Interviewer: What surface of the target does the binder cover?

Designer: Mostly one face of a helix and the loops at either end, where hydrophobic side chains lie among charged ones. The target is a polymerase beta nucleotidyltransferase domain-containing protein from Collinsella, and the binder is an 88-residue minibinder that meets it with two helices.

Interviewer: The target sequence, possibly one domain of the protein, is: MLSADELDCIRRVCLDHPYVRELYLFGSRARGTQRASSDYDFYARFDEDLMQTRVNHLKLIDELISALRQRVDLMRGEVWSSRDEGLKSEIERDGALVYDRDAQ

The starting binder is: MSRRERRRRRRRFLLFRLNFLRNRKKDLEEATRDYEEAKEEVEKNPGEDSSKKELKKLEKARKELEELREFLGKMMKKVRRELEEVEE

Predicted starting complex, target first:
Amino acid sequence: MLSADELDCIRRVCLDHPYVRELYLFGSRARGTQRASSDYDFYARFDEDLMQTRVNHLKLIDELISALRQRVDLMRGEVWSSRDEGLKSEIERDGALVYDRDAQ
Amino acid sequence: MSRRERRRRRRRFLLFRLNFLRNRKKDLEEATRDYEEAKEEVEKNPGEDSSKKELKKLEKARKELEELREFLGKMMKKVRRELEEVEE
Repeated sequence: MLSADELDCIRRVCLDHPYVRELYLFGSRARGTQRASSDYDFYARFDEDLMQTRVNHLKLIDELISALRQRVDLMRGEVWSSRDEGLKSEIERDGALVYDRDAQ
Repeated sequence: MSRRERRRRRRRFLLFRLNFLRNRKKDLEEATRDYEEAKEEVEKNPGEDSSKKELKKLEKARKELEELREFLGKMMKKVRRELEEVEE
């Protein structure tokens, strides 16, 4: 589970990126089995009406890396395919909502 | 934690971040390719109707390439400056 400080860092980053609708944590940190060196695994739902570019994706990743001081993986979540069902099931099972734009 | 240990940890993190940014050169190459492909499509089909749609794609690709170049250049410069400060 994330600390209050970690959640605050995530909130501040996401507020600067209005195209982020929801951010979910999954993987070891969501399950509570992480080590200090474990990655942060995120899944994001984006606002498709706002400009979503490769640059915006990279900016978000870099700012999360900087704020959390750890490696970050960020999955785009607007499209699901049958090839992604294992990952989708993991996120549906273990995913924790850590940022919601509408709740700000 | 000692000042020396704090400095080593910060240096290690900044090197990691620099490597992350260096690996984004692949993203820059892909954005360049997208721009060049969009430019070729416009040049192949100079007609009015398809050109309007293709011109929008070209402008989007051009803007993305320019923004990516600016982002990577700015961030690489910032991280290198911070590394110099740690090593003073």

What kind of evidence is there?

Designer: All the structures and outcomes here are computed, and none comes from a binding measurement.

Interviewer: What does E64I, in the binder's second helix, do?

Designer: Predicted binding is far weaker. Glu64 lies against the target's Thr53 and Arg54, forming a salt bridge with the arginine and a hydrogen bond to its backbone. Isoleucine can make neither, which may be why the model cannot place this variant reliably. The starting design remains the running best.

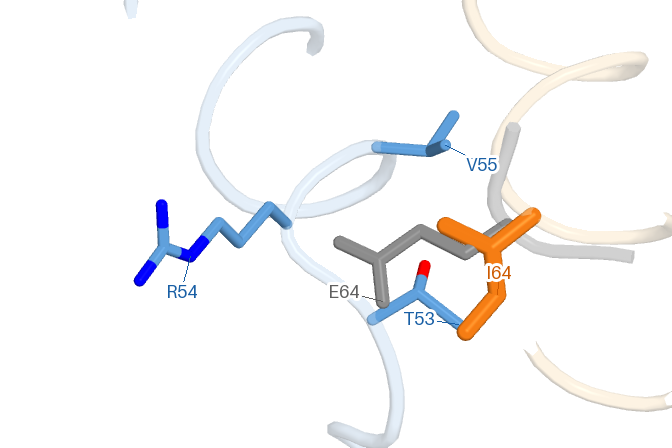
E64I beside target Thr53, Arg54 and Val55, with the old side chain gray, the new one orange and target residues blue. These views use one predicted model apiece and draw its polar contacts as dashes; the text goes by what most predictions agree on, which may be fewer bonds.

Interviewer: And F20W, in the first helix?

Designer: Predicted affinity increases greatly, and this becomes the running best. Phe20 rests on the target's Ile61, Asp62 and Ile65. Tryptophan keeps those contacts and also reaches Leu58, so its larger ring probably covers more of the helix's hydrophobic face.

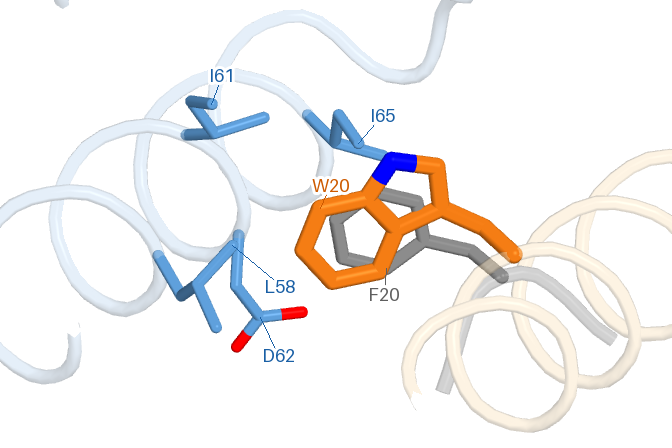
F20W with target Leu58, Ile61, Asp62 and Ile65.

Interviewer: What about the same substitution a turn earlier, F16W?

Designer: Predicted binding is about the same, so Phe16 stays. Either ring contacts the target's Ile65 and Arg71. Elsewhere, binder Phe13 picks up target Gln70, binder Phe71 meets target Val55, and binder Arg10 nears the like charge of target Arg69, with no clear net effect.

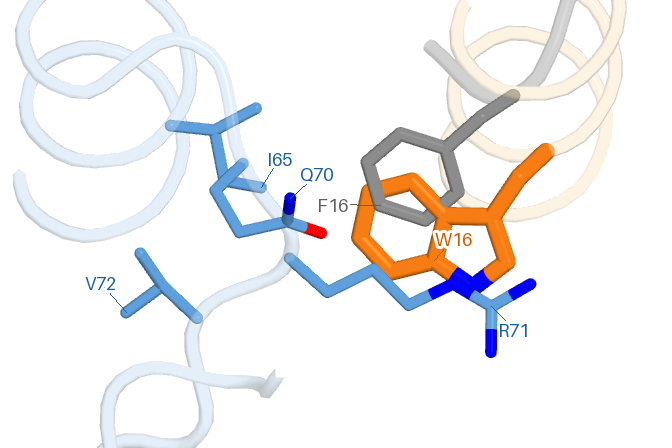
F16W with target Ile65, Gln70, Arg71 and Val72.

Interviewer: How do R17M and E30L fare together in the first helix?

Designer: They are predicted to diminish binding sharply, and both are dropped. Met17 trades the arginine's salt bridge with target Asp62 for contact with Ile65, while position 30 only grazes target Arg54 before and after. Losing the salt bridge is a plausible cause, but the pair does not separate the two effects.

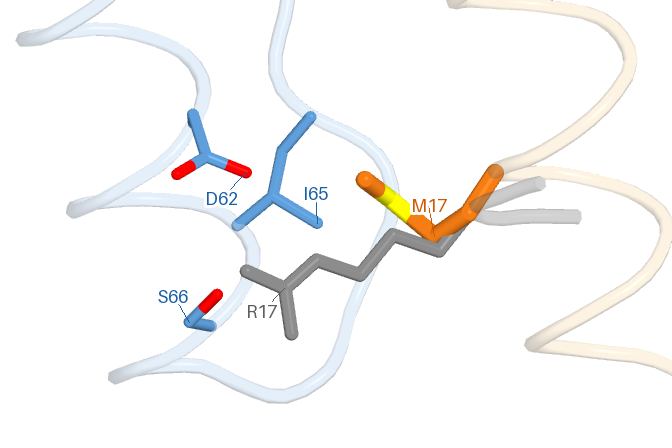
R17M with target Asp62, Ile65 and Ser66.

Interviewer: And R17H alone?

Designer: Predicted binding is stronger, and His17 joins Trp20 in the running best. The salt bridge to target Asp62 becomes a hydrogen bond, and the ring leans on Ile65, so histidine seems to suit both the polar and the nonpolar neighbour. Binder Phe13 and Met75 also gain contact with target Gln70 and Asp62 respectively, although binder Arg10 draws close to target Arg69.

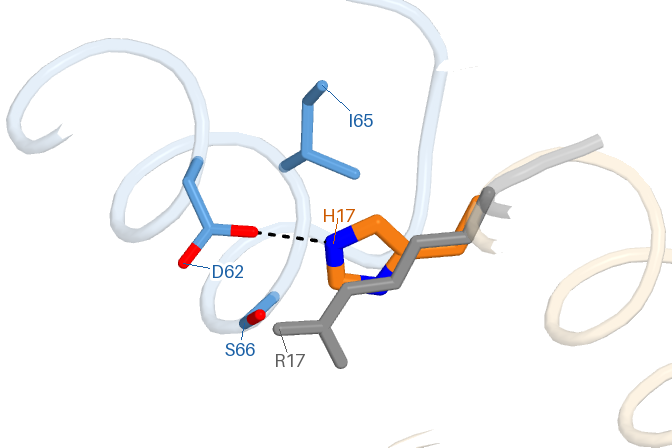
R17H with target Asp62, Ile65 and Ser66.

Interviewer: What happens with L68Y, in the second helix?

Designer: Predicted affinity decreases, so Leu68 stays. Leucine touches target Val55; tyrosine keeps that and adds Leu58, while binder Glu67 gains a hydrogen bond to target Thr53. These contacts do not explain the decline.

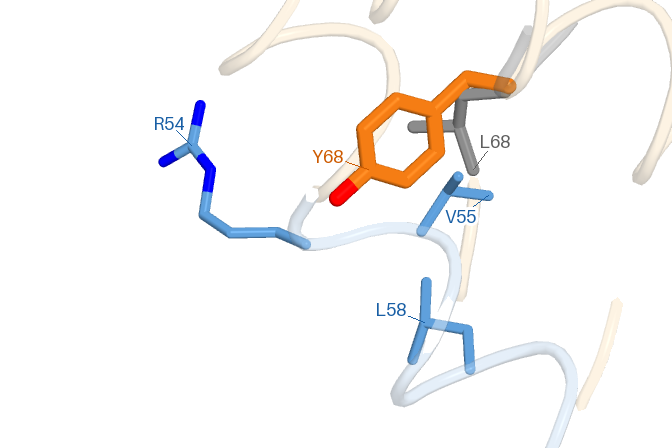
L68Y with target Arg54, Val55 and Leu58.

Interviewer: How does W20R compare with the running best?

Designer: By the model it is much less likely to bind, and Trp20 is kept. Arginine forms a salt bridge with target Asp62 and still touches Ile65, but leaves Leu58 and Ile61. Other contacts shift both ways: binder His17 reaches target Ser66, for example, while binder Glu64 loses its salt bridge to target Arg54. A charge pair apparently cannot replace the ring's hydrophobic coverage.

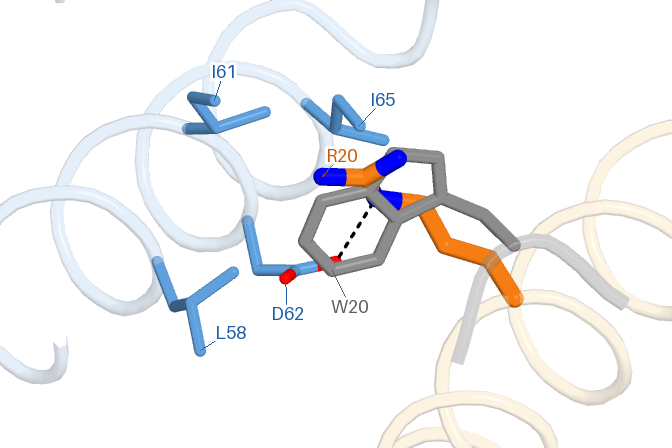
W20R with target Leu58, Ile61, Asp62 and Ile65.

Interviewer: What of F71D, in the second helix?

Designer: Predicted affinity falls steeply, and the variant is set aside. Phe71 lies across the target's Leu58, Lys59 and Asp62, whereas aspartate gives no trustworthy bound arrangement. It removes the ring and would put a negative charge near Asp62, and either could be costly.

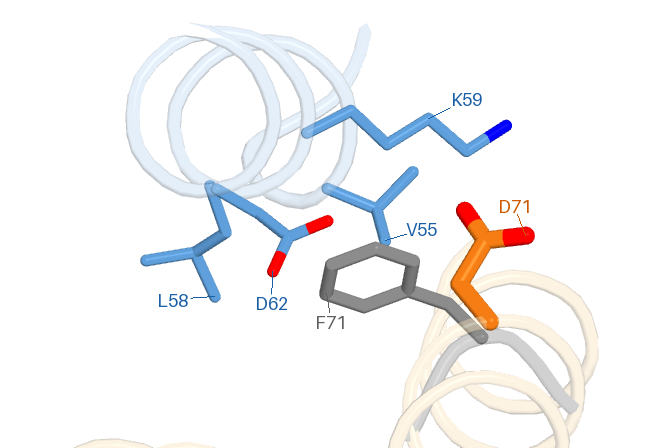
F71D, overlaid on the earlier design's pose, with target Val55, Leu58, Lys59 and Asp62.

Interviewer: And the neighbouring substitutions E30L and A31K?

Designer: Predicted binding is much weaker, so neither is kept. Glu30 and Ala31 only brush target Arg54, yet the model is unsure where the variant sits. Removing an acid and adding a base near that arginine may be electrostatically unfavorable, though neither substitution can be blamed alone.

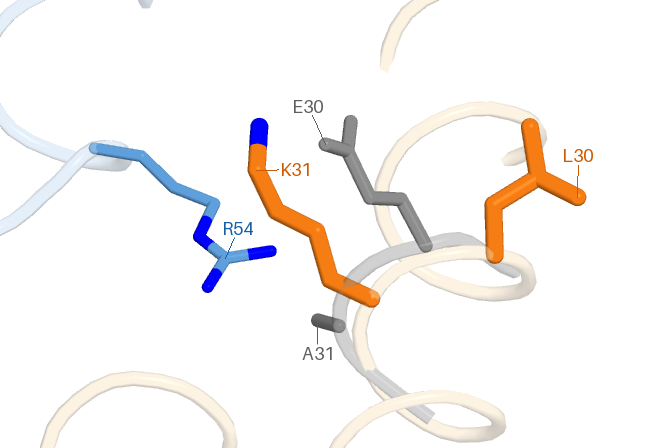
E30L and A31K, overlaid on the earlier design's pose, with target Arg54.

Interviewer: What does F16H do?

Designer: Predicted affinity is essentially unchanged, and the running best stands. Histidine gives up the phenylalanine's contacts with target Ile65 and Arg71 and finds no lasting replacement. That suggests they contribute little in this design.

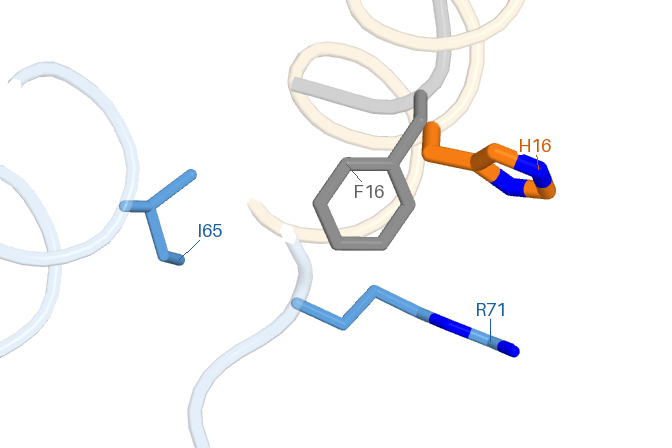
F16H with target Ile65 and Arg71.

Interviewer: And D34E, further along the first helix?

Designer: Predicted binding holds level, so Asp34 stays. Both acids form a salt bridge with target Arg54, whose flexible side chain presumably accommodates the difference in length.

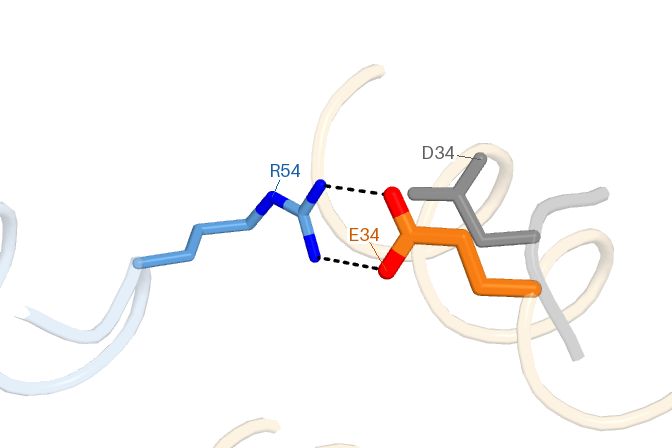
D34E with target Arg54.

Interviewer: How about A31E?

Designer: It is predicted to diminish binding and is not carried forward. Where alanine hardly reaches target Arg54, glutamate makes a salt bridge, but binder Asp34 loses its own. Binder Asp27 also leaves target Leu58, and binder Phe13 leaves target Gln70. The new acid may simply displace an existing partner and disturb the fit.

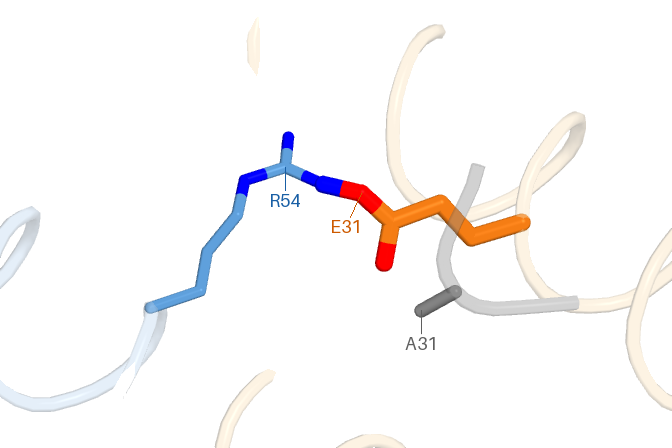
A31E with target Arg54.

Interviewer: What comes of W20M?

Designer: A large decrease in predicted affinity, so tryptophan remains. Methionine retains target Ile65 but loses Leu58, Ile61 and Asp62, and binder His17 no longer hydrogen-bonds to that aspartate. Being hydrophobic seems insufficient here; the breadth of the ring probably matters.

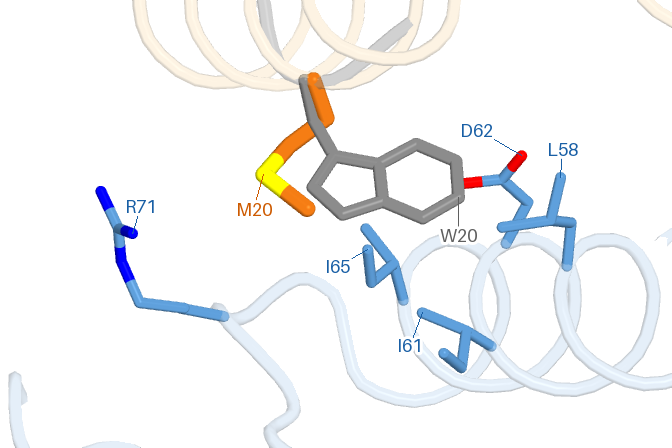
W20M with target Leu58, Ile61, Asp62, Ile65 and Arg71.

Interviewer: And F13M with K60E, one in each helix?

Designer: The model makes this variant far less likely to bind, and both are discarded. Met13 keeps the target's Arg69 and Gln70 but loses Ile65, while Glu60 lacks the lysine's faint contact with target Gln52. Binder Asp27 and Asp34 also part from target Leu58 and Arg54 respectively. Either substitution, or both, could be responsible.

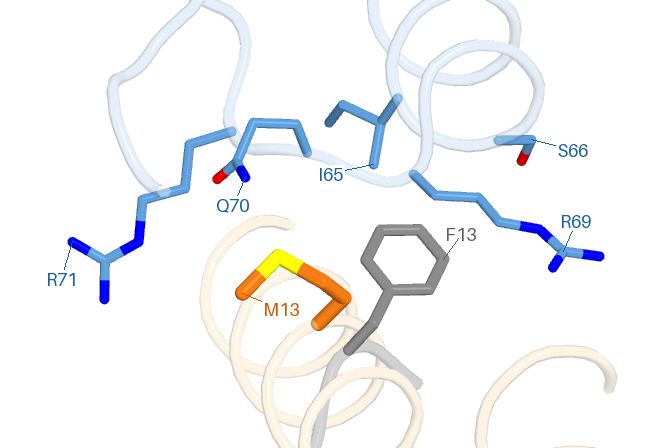
F13M with target Ile65, Ser66, Arg69, Gln70 and Arg71.

Interviewer: What about R24Q and E30K, in the first helix?

Designer: Predicted binding is weaker, leaving the running best as it is. Gln24 touches target Leu58 as the arginine does, and position 30 still only skims Arg54, but binder Asp27 loses its contact with Leu58. Lysine near the target's arginine may be unfavorable, though the pair cannot establish that.

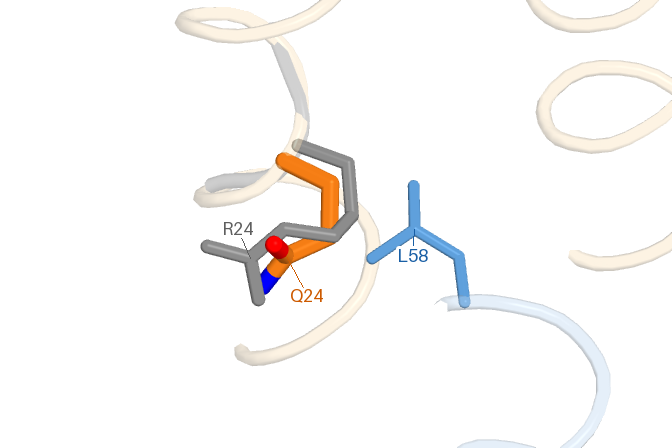
R24Q with target Leu58.

Interviewer: How does F13W fare?

Designer: Predicted affinity decreases, and Phe13 stays. Phenylalanine spans the target's Ile65, Arg69 and Gln70, where the helix gives way to a loop, but tryptophan holds only Arg69. The bigger ring probably fits that corner less well.

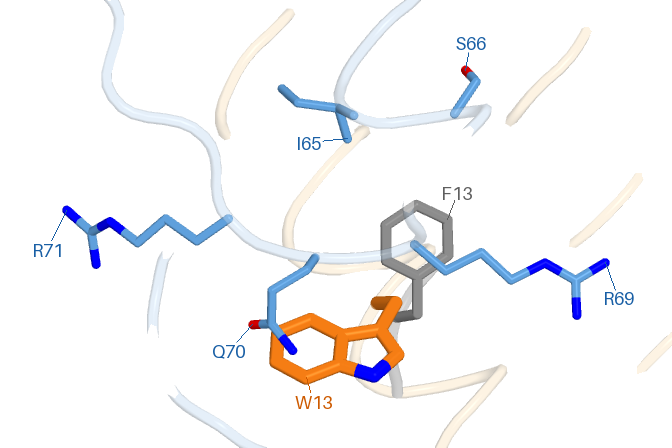
F13W with target Ile65, Ser66, Arg69, Gln70 and Arg71.

Interviewer: And F16W together with F71Y?

Designer: The pair is predicted to boost binding, and the variant becomes the running best. Trp16 keeps the contacts with target Ile65 and Arg71. Tyr71 still lies across the target's Leu58, Lys59 and Asp62 and adds a hydrogen bond to Asp62, while binder Leu72 now meets Leu58. Since F16W alone makes little difference, the tyrosine is the likelier contributor, but that comparison lacks His17, so the credit is uncertain.

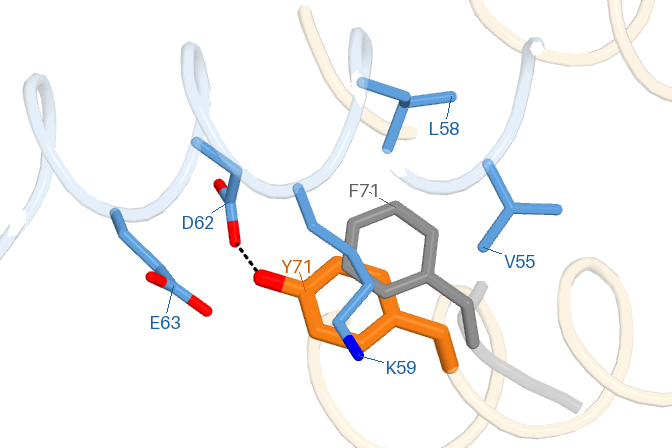
F71Y with target Val55, Leu58, Lys59, Asp62 and Glu63.

Interviewer: Which design is best overall?

Designer: That one, carrying F16W, R17H, F20W and F71Y. Its predicted binding is far stronger than the starting design's, and its interface is modelled with confidence. Its sequence is: MSRRERRRRRRRFLLWHLNWLRNRKKDLEEATRDYEEAKEEVEKNPGEDSSKKELKKLEKARKELEELREYLGKMMKKVRRELEEVEE

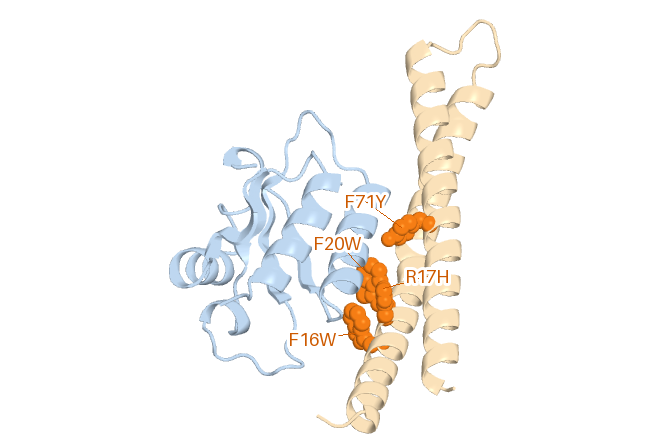
The final complex, with the target pale blue, the binder pale orange and the side chains that differ from the start as orange spheres.

Interviewer: So what does this target want from a binder?

Designer: The predictions favor aromatic cover over the target helix around Leu58, Ile61 and Ile65. At binder position 20, tryptophan does far better than phenylalanine, methionine or arginine. Position 71 appears to need a ring too, with aspartate to be avoided. Target Asp62, in the middle of this patch, seems best served by side chains that both pack and hydrogen-bond, as binder His17 and Tyr71 do.

At one end, the predictions favor acids facing target Arg54: glutamate at binder position 64 and either acid at 34. They argue against another acid at 31, and every variant replacing Glu30 does worse, though always alongside a second substitution. At the other end they favor phenylalanine at 13, while 16 tolerates each ring tried. Extra bulk at 13 or 68 is best avoided, as is a new salt bridge that comes at the expense of existing contacts.